The binder, a nanobody, covers a patch of a cation transporter where strands bearing hydrophobic side chains lie beside a loop and a helix that presents a serine and a tryptophan.

Target sequence: MRITLEELRASNDLVIDLLEIISLEGQHYMARLTLDGRELLLSDKRGITSLFRSSWEIQDTLATFRVRETQVVHPSAYHEMVGMEPAEIEPMRIRIQREKS

Starting binder: EVQLVESGGGLVQPGGSLTLSCAASGSTLIPIEMAWYRQAPGKKRELVAGITRAGNAVYMDSVKGRFTISRDNAKNSVYLQMNSLRAEDTAVYYCAAIIISRPPGQYWGQGTLVTVSS

Predicted structure:
């Protein structure tokens, strides 16, 4: 399922339970949001996944929303990693804070 | 174990320059993101500048044009060149890195004090 930034902004009192900042090969990041148990990819109005150049761009884009937890996720590049160890295929998850207090 | 060690802080006059350095040790893995944050007394820690493994940099608005972040992936190091320093830049500066293995995590340095005063 997908969601646009416009659709997010139209909701009052929205709380994002989990923000997954997915680090992709080729220097790009995408955002997956968990809202009330639904997983939604941040996309444009054409349904194309929005791409960002850093985790900070995603955090800045979503700065006006309440986010309970943020993770950086590094999935395996499985298409070029065929024959890799099974542990190297699983995504790694790093809980982060936008700003440390 | 992974450790981040900052250096280069000190006392400088307004308009002066400093270079901060930070090295990640205890891992051979290249951080996917490295950054400088700062915290002035009584204020929240804020991102100053960040840089991705690929070299994409971000800056807070008040430092754009004055500060330059760079990294040396071979040394797992990040640098902050600070020019045209102002009293408002006075803070403890912290290095941070996101490392994707052994163990994965967001890591922080101990901080280095930068004081801009006449």
């Amino acid at each position: 399922m997908r969601i646009t930034l416009e659709e997010l902004r139209a909701s009052n009192d929205l709380v994002i339970d989990l923000l997954e900042i997915i680090s992709l090969e080729g220097q790009h990041y995408m955002a997956r949001l968990t809202l009330d148990g639904r997983e939604l990819l941040l996309s444009d109005k054409r349904g194309i996944t929005s791409l960002f150049r850093s985790s900070w761009e995603i955090q800045d884009t979503l700065a006006t929303f309440r986010v309970r937890e943020t993770q950086v996720v590094h999935p395996s590049a499985y298409h070029e990693m065929v024959g890799m160890e099974p542990a190297e295929i699983e995504p790694m998850r790093i809980r982060i804070q936008r700003e440390k207090s | 174990e992974v450790q981040l060690v900052e250096s280069g802080g000190g006392l400088v006059q307004p308009g002066g320059s400093l270079t901060l350095s930070c090295a990640a040790s205890g891992s051979t893995l290249i951080p996917i993101e490295m950054a400088w944050y700062r915290q002035a007394p009584g204020k929240k820690r804020e991102l100053v500048a960040g840089i991705t493994r690929a070299g994409n940099a971000v800056y807070m608005d008040s430092v754009k044009g004055r500060f330059t972040i760079s990294r040396d992936n071979a040394k797992n190091s990040v640098y902050l060149q600070m020019n045209s320093l102002r009293a408002e830049d006075t803070a403890v500066y912290y290095c941070a890195a996101i490392i994707i293995s052994r163990p994965p995590g967001q890591y922080w340095g101990q901080g280095t004090l930068v004081t801009v005063s006449s």

Numbering runs sequentially along each chain, not by an antibody scheme. Initially, the binder's Glu33 in CDR1 hydrogen-bonds to target Tyr29 and Ser55, its Ala35, Tyr37, Leu47 and Val58 surround target Trp56, and its CDR3 lies across target Val72, His74, Ile94 and Ile96.

All structures and outcomes here come from computation, not from measurement. Each step makes replacements in the parent, the best binder so far.

## Step 1

With arginine in place of both Glu33 and Ile51, and serine in place of Asn56, how does the binder compare with its parent?

Prediction: It binds worse.

No reliable pose emerges. Reversing the charge at 33 plausibly disrupts the hydrogen bonds to target Tyr29 and Ser55, though the CDR2 replacements, near target Trp56 and Arg53, may contribute.

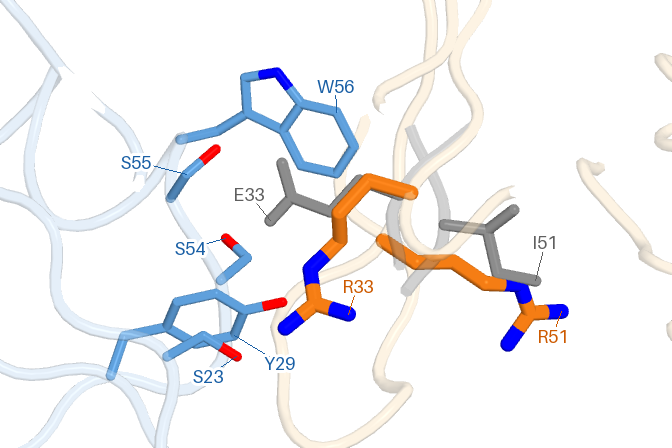
Arginines in place of Glu33 and Ile51, overlaid on the parent's pose near target Tyr29, Ser55 and Trp56, with old side chains gray, new ones orange and target residues blue. Only one of the repeated predictions is pictured each time, with dashes for its possible hydrogen bonds; the discussion ignores those that don't recur across predictions.

## Step 2

Is glycine in place of Glu33, with leucine in place of Gly50, a gain-of-binding variant?

Prediction: No, it loses binding heavily.

The binder's placement becomes uncertain. Glycine has no side chain to replace glutamate's hydrogen bonds, while leucine adds bulk where CDR2's Gly50 grazes target Trp56. Either could be responsible.

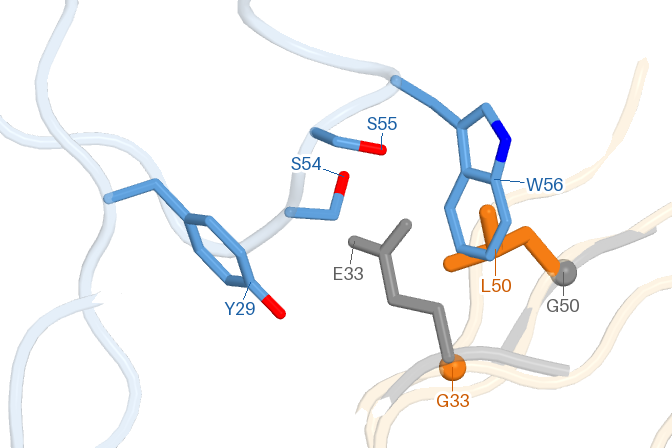
Glycine in place of Glu33 and leucine in place of Gly50, overlaid near target Tyr29 and Trp56.

## Step 3

What is the call on leucine in place of Ile32: keep, cut or indifferent?

Prediction: Keep; binding improves.

Ile32 in CDR1 only brushes target Tyr29 and Val72. Leucine, which branches farther from the backbone, rests against target Ser23, and binder Ile30 gains contact with target Glu80. Both side chains are hydrophobic and equal in size, so shape probably explains the gain. Leu32 carries forward.

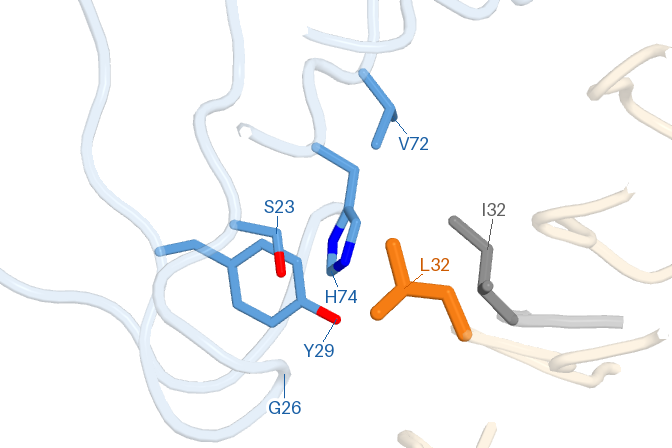
Leucine in place of Ile32, near target Ser23, Tyr29 and Val72.

## Step 4

Is affinity gained or lost with arginine in place of Ile30, tryptophan in place of Gly50 and tyrosine in place of Asn56?

Prediction: Much affinity is lost.

In the parent, Ile30 meets target Glu80, and Asn56 hydrogen-bonds to the backbone of target Arg53. The variant has no dependable pose. Its larger side chains may disturb these contacts or crowd target Trp56.

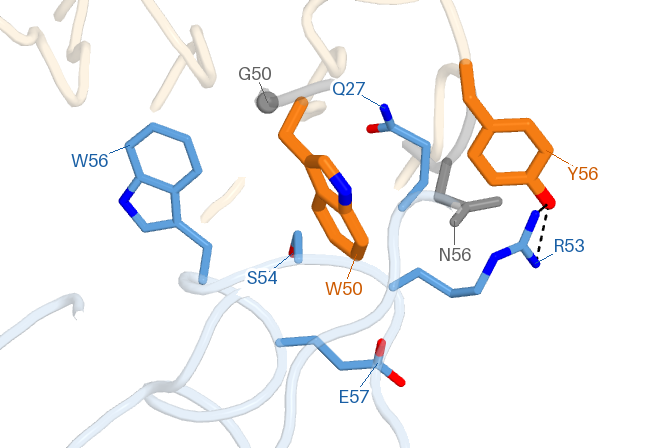
Tryptophan in place of Gly50 and tyrosine in place of Asn56, near target Arg53 and Trp56.

## Step 5

Is leucine in place of both Ile98 and Gln106 affinity-enhancing, affinity-reducing or neutral?

Prediction: Affinity-enhancing, and both CDR3 replacements join the parent.

Leu98 holds target Val72 and Ile94 but gives up Ile96. Leu106 only skims Ile94 and Ile96, whereas glutamine rests against Ile96. Binder Arg102 gains contact with target Met92, while target Glu80 loses its contact with binder Ile30 and its salt bridge to binder Arg53. CDR3 may fit the hydrophobic strands better, but these mixed changes do not clearly explain the gain.

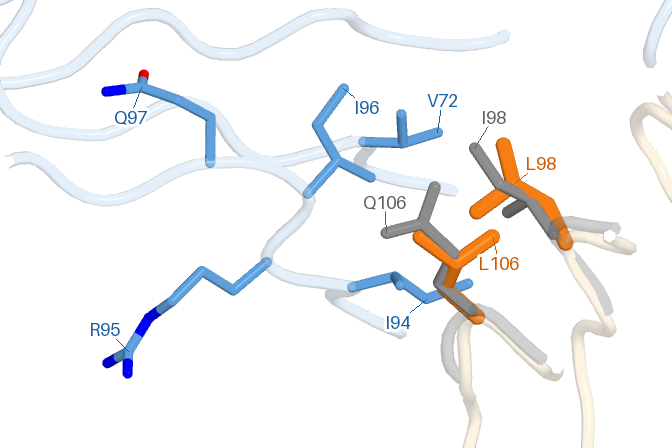
Leucines in place of Ile98 and Gln106, near target Val72, Ile94 and Ile96.

## Step 6

Would isoleucine in place of Leu29, tyrosine in place of Leu32 and glutamine in place of Leu106 improve the parent?

Prediction: No, a large setback.

The complex is poorly defined. Leu29 has no lasting target contact, and Gln106 is tolerated in earlier parents, so suspicion falls on fitting tyrosine's ring beside target Ser23.

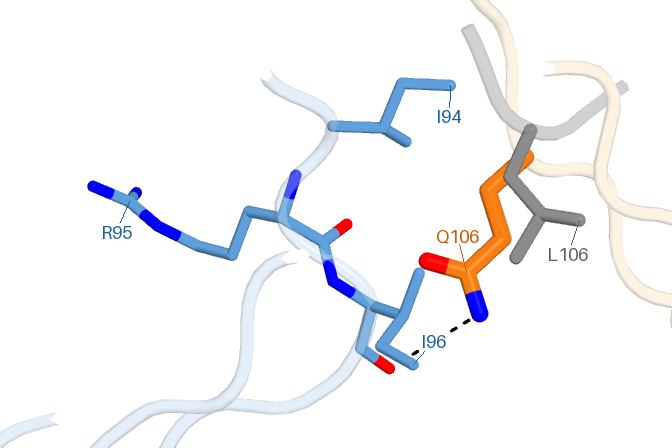
Glutamine in place of Leu106, near target Ile94 and Ile96.

## Step 7

With tyrosine in place of Leu98 and aspartate in place of Gly105, how does binding compare with the parent's?

Prediction: It is far worse.

Leu98 sits against target Val72 and Ile94, and Gly105 lightly touches Ile94. A bulky ring or a negative charge could each upset this hydrophobic patch, but no trustworthy pose shows which.

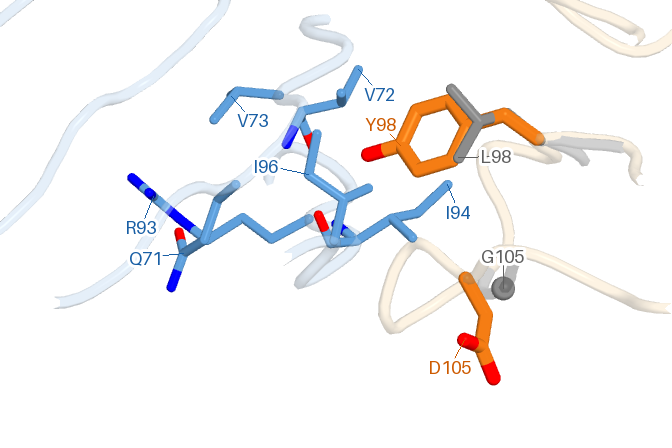
Tyrosine in place of Leu98 and aspartate in place of Gly105, overlaid near target Val72 and Ile94.

## Step 8

Does leucine in place of Glu33 count as a gain of binding?

Prediction: No, binding falls sharply.

This replacement alone leaves the binder without a clear position. Glu33 hydrogen-bonds to target Tyr29 and to Ser55's side chain and backbone. Leucine offers similar bulk but no polar tip, suggesting that those bonds matter.

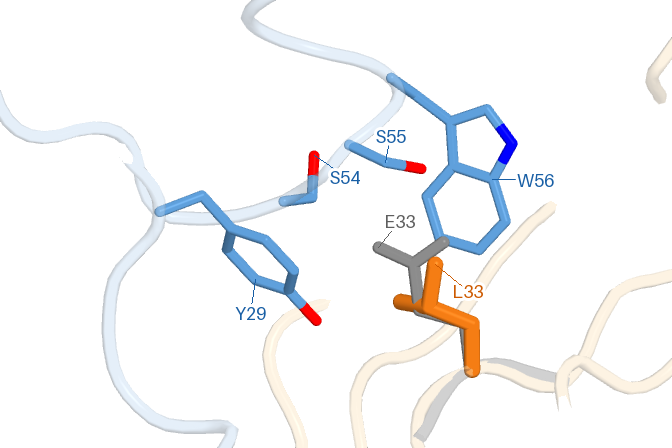
Leucine in place of Glu33, overlaid near target Tyr29 and Ser55.

## Step 9

Tyrosine in place of Leu32, with proline in place of Arg102: keep, cut or indifferent?

Prediction: Cut; binding worsens greatly.

The parent's Leu32 meets target Ser23 and its Arg102 meets target Met92; the variant's contacts are uncertain. Tyrosine recurs from step 6, again suggesting crowding, though this pair cannot separate its effect from proline's.

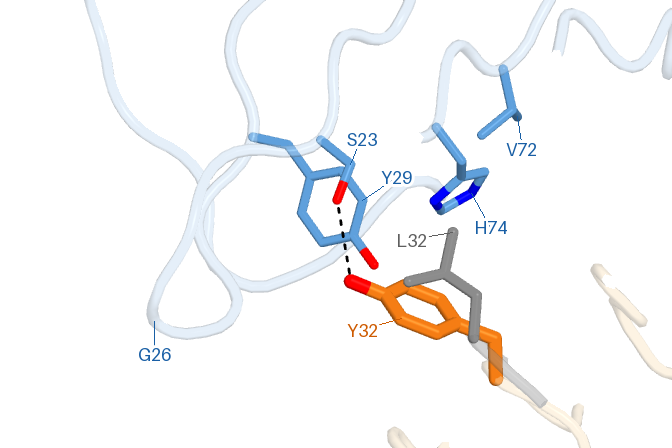
Tyrosine in place of Leu32, near target Ser23, Tyr29 and His74.

## Step 10

Does the binder gain or lose affinity with serine in place of Glu33, glutamine in place of Asn56 and tyrosine in place of Pro104?

Prediction: It loses a great deal.

No convincing pose remains. Serine may fall short of target Tyr29 and Ser55, glutamine may overreach Asn56's hydrogen bonds to target Arg53, and tyrosine may spoil Pro104's fit against target Met92 and Ile94.

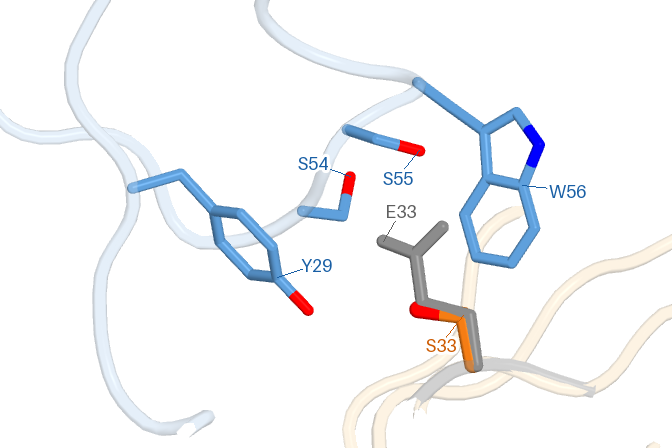
Serine in place of Glu33, overlaid near target Tyr29 and Ser55.

## Step 11

How would you categorise valine in place of Ile51, threonine in place of Ala57 and proline in place of Arg102?

Prediction: Affinity-enhancing, and all three carry forward.

Their own contacts hardly change: Val51 still grazes target Trp56, Thr57 has no steady partner, and Pro102 keeps target Met92. Elsewhere, binder Tyr37 regains its hydrogen bond to Trp56 and Leu106 settles against target Ile96, while Ile100 leaves Met92. Proline may stiffen CDR3 helpfully, but no replacement earns sole credit. Its tolerance here further implicates tyrosine in step 9.

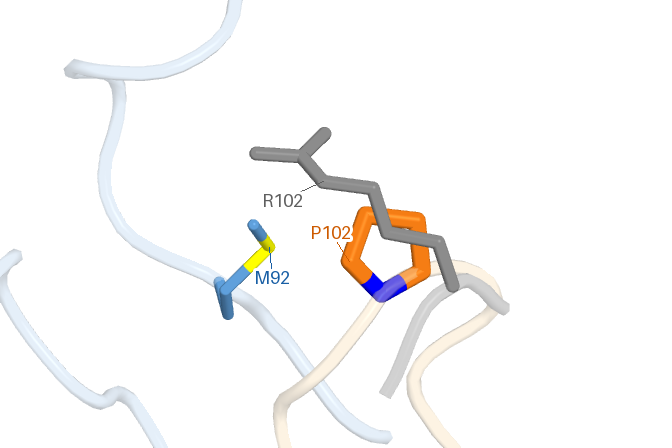
Proline in place of Arg102, beside target Met92.

## Step 12

Would asparagine in place of Gly50 and arginine in place of Ile100 make a better binder?

Prediction: No, a severe setback.

The binder cannot be placed reliably. Asparagine may crowd target Trp56, while arginine brings a long, charged chain to where Ile100 lies against target His74.

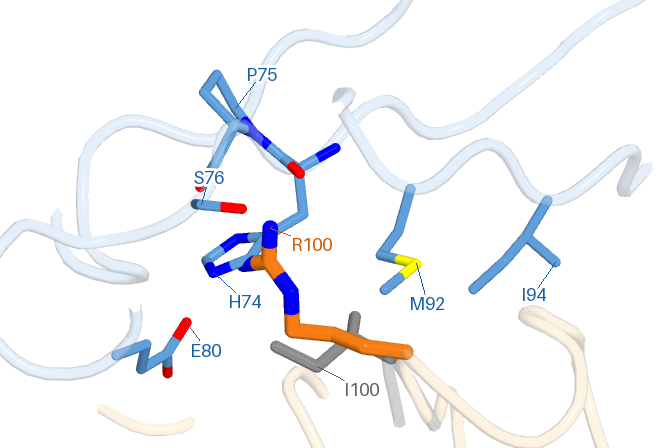
Arginine in place of Ile100, overlaid near target His74, Glu80 and Met92.

## Step 13

How does leucine in place of Glu33 compare with the updated parent?

Prediction: It binds far worse.

As in step 8, the pose is unresolved. The intervening replacements apparently cannot compensate for removing the hydrogen bonds to target Tyr29 and Ser55.

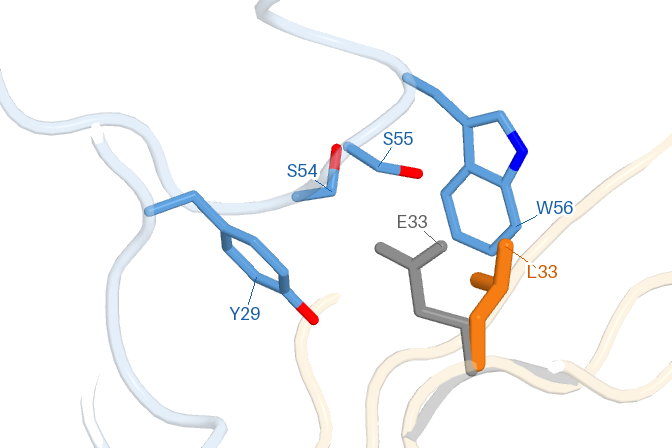
Leucine in place of Glu33, overlaid near target Tyr29, Ser55 and Trp56.

## Step 14

Should serine in place of Glu33, with valine in place of Ile100, be considered a gain of binding?

Prediction: No, the loss is large.

Both side chains shorten, and no firm pose results. Valine may loosen the contact with target His74, but losing glutamate's hydrogen bonds seems the likelier cause.

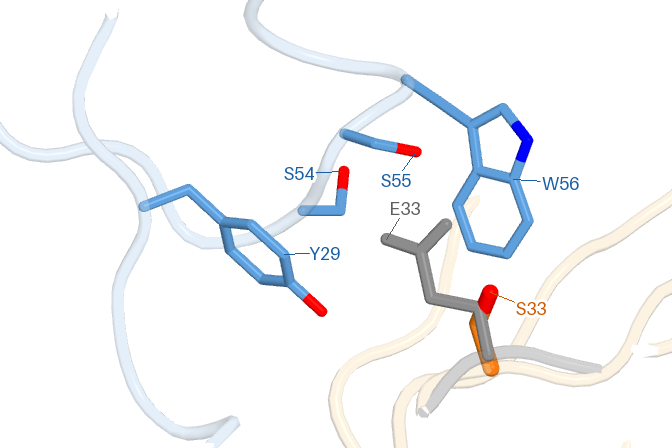
Serine in place of Glu33, overlaid near target Tyr29, Ser55 and Trp56.

## Step 15

Aspartate in place of Gly50: keep, cut or indifferent?

Prediction: Cut; binding worsens drastically.

The new contacts are uncertain, but glycine probably leaves room for the ring of target Trp56. That reading also fits the losses with leucine, tryptophan and asparagine here, although only aspartate is tested alone and its charge may add a penalty.

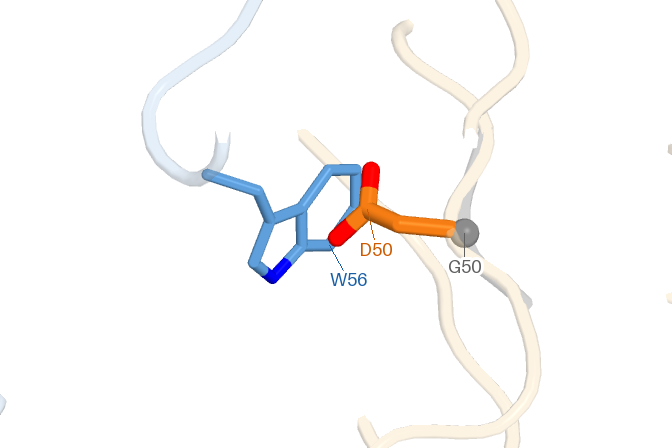
Aspartate in place of Gly50, overlaid beside target Trp56.

## Step 16

Does serine in place of Glu33, on its own, gain or lose affinity?

Prediction: It loses affinity steeply.

Even with Ile100 intact, the binder finds no clear seat. Polarity alone appears insufficient: engaging target Tyr29 and Ser55 probably takes glutamate's reach, its carboxylate, or both.

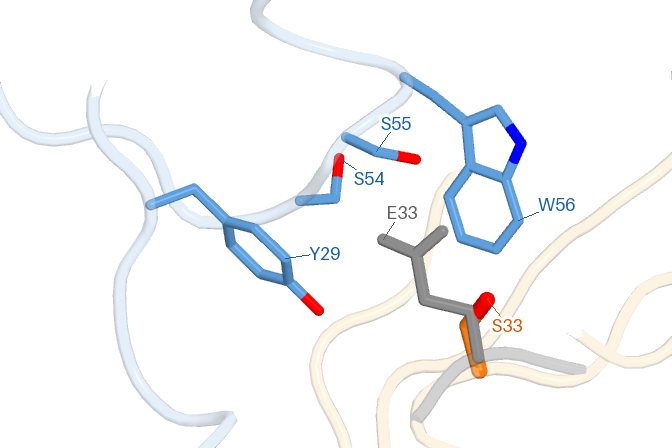
Serine in place of Glu33, overlaid near target Tyr29, Ser54 and Ser55.

## Step 17

Is valine in place of Leu32 affinity-enhancing, affinity-reducing or neutral?

Prediction: Strongly affinity-reducing.

Valine contacts target His74 instead of Ser23, and binder Asn56 loses its hydrogen bond to the backbone of target Arg53. Like isoleucine, valine branches next to the backbone, so leucine's shape seems to matter beyond its hydrophobicity.

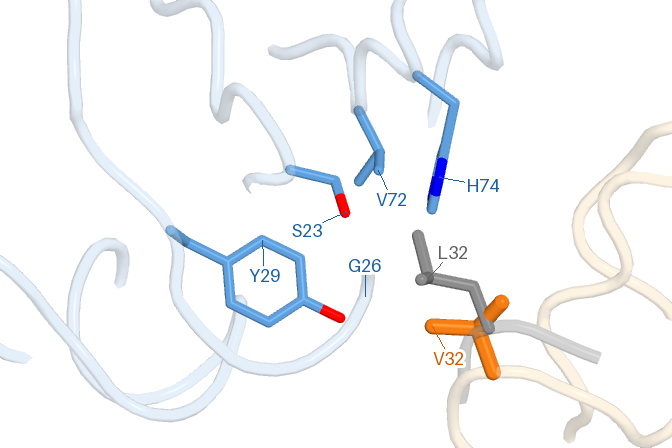
Valine in place of Leu32, near target Ser23 and His74.

## Step 18

Would asparagine in place of Leu32, lysine in place of Asn56 and methionine in place of Leu98 improve binding?

Prediction: No, a major setback.

Without a dependable pose, each is suspect. Asparagine makes the contact with target Ser23 more polar, lysine brings like charge toward target Arg53, and flexible methionine may fit target Val72 and Ile94 less snugly.

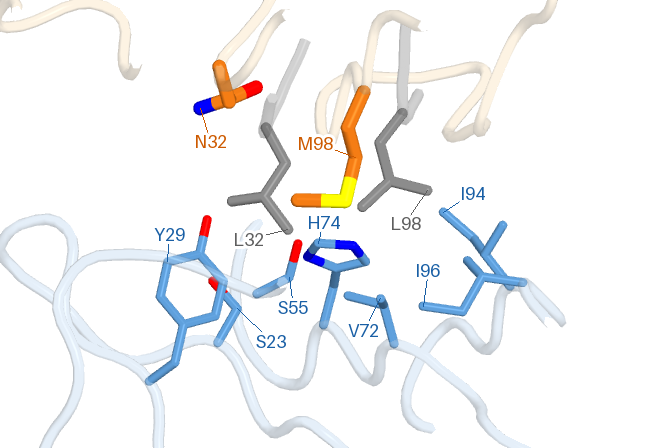
Methionine in place of Leu98 and asparagine in place of Leu32, near target Ser23, Val72 and Ile94.

## Step 19

With phenylalanine in place of Leu29, isoleucine in place of Val51 and leucine in place of the binder's Arg53, how does binding compare?

Prediction: It is comparable, and the parent stays.

Position 29 loses a faint touch with target Glu80, position 51 still grazes target Trp56, and position 53 brushes target Gly26 instead of His74. Such marginal contacts probably contribute little.

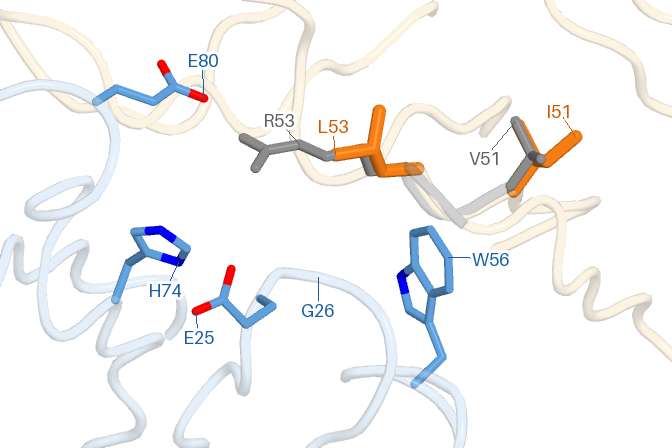
Leucine in place of Arg53 and isoleucine in place of Val51, near target Gly26, Trp56 and His74.

## What the target wants

The best design comes from step 11 and is predicted to bind far better than the start. It carries Leu32, Val51, Thr57, Leu98, Pro102 and Leu106.

Final binder: EVQLVESGGGLVQPGGSLTLSCAASGSTLIPLEMAWYRQAPGKKRELVAGVTRAGNTVYMDSVKGRFTISRDNAKNSVYLQMNSLRAEDTAVYYCAALIISPPPGLYWGQGTLVTVSS

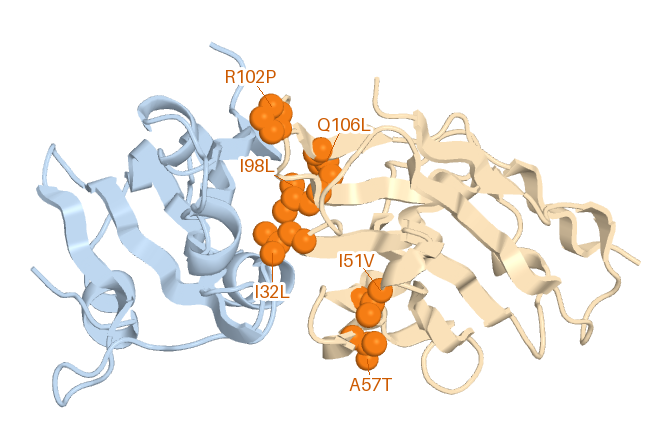
The final complex, with the target pale blue, the binder pale orange and side chains that differ from the start as orange spheres.

The predictions favor a polar anchor beside closely fitted hydrophobic contacts. Binder Glu33 supplies the anchor by hydrogen-bonding to target Tyr29 and Ser55. Asn56 adds hydrogen bonds to target Arg53, though it is never tested alone. Target Trp56 suits a pocket formed by binder Ala35, Tyr37, Leu47 and Val58, apparently kept open by Gly50.

Along the strands, the predictions favor leucine at 32 against target Ser23, together with a nonpolar CDR3 face: Leu98 on target Val72 and Ile94, Ile100 on His74, Pro102 and Pro104 on Met92, and Leu106 on Ile96. Binder positions 29, 51 and 53 look more permissive.

They argue against a short or nonpolar residue at 33, added bulk at 50, and valine or isoleucine at 32. Less certainly, since these come only in combinations, they also disfavor tyrosine at 32 or 98 and charge at 100 or 105.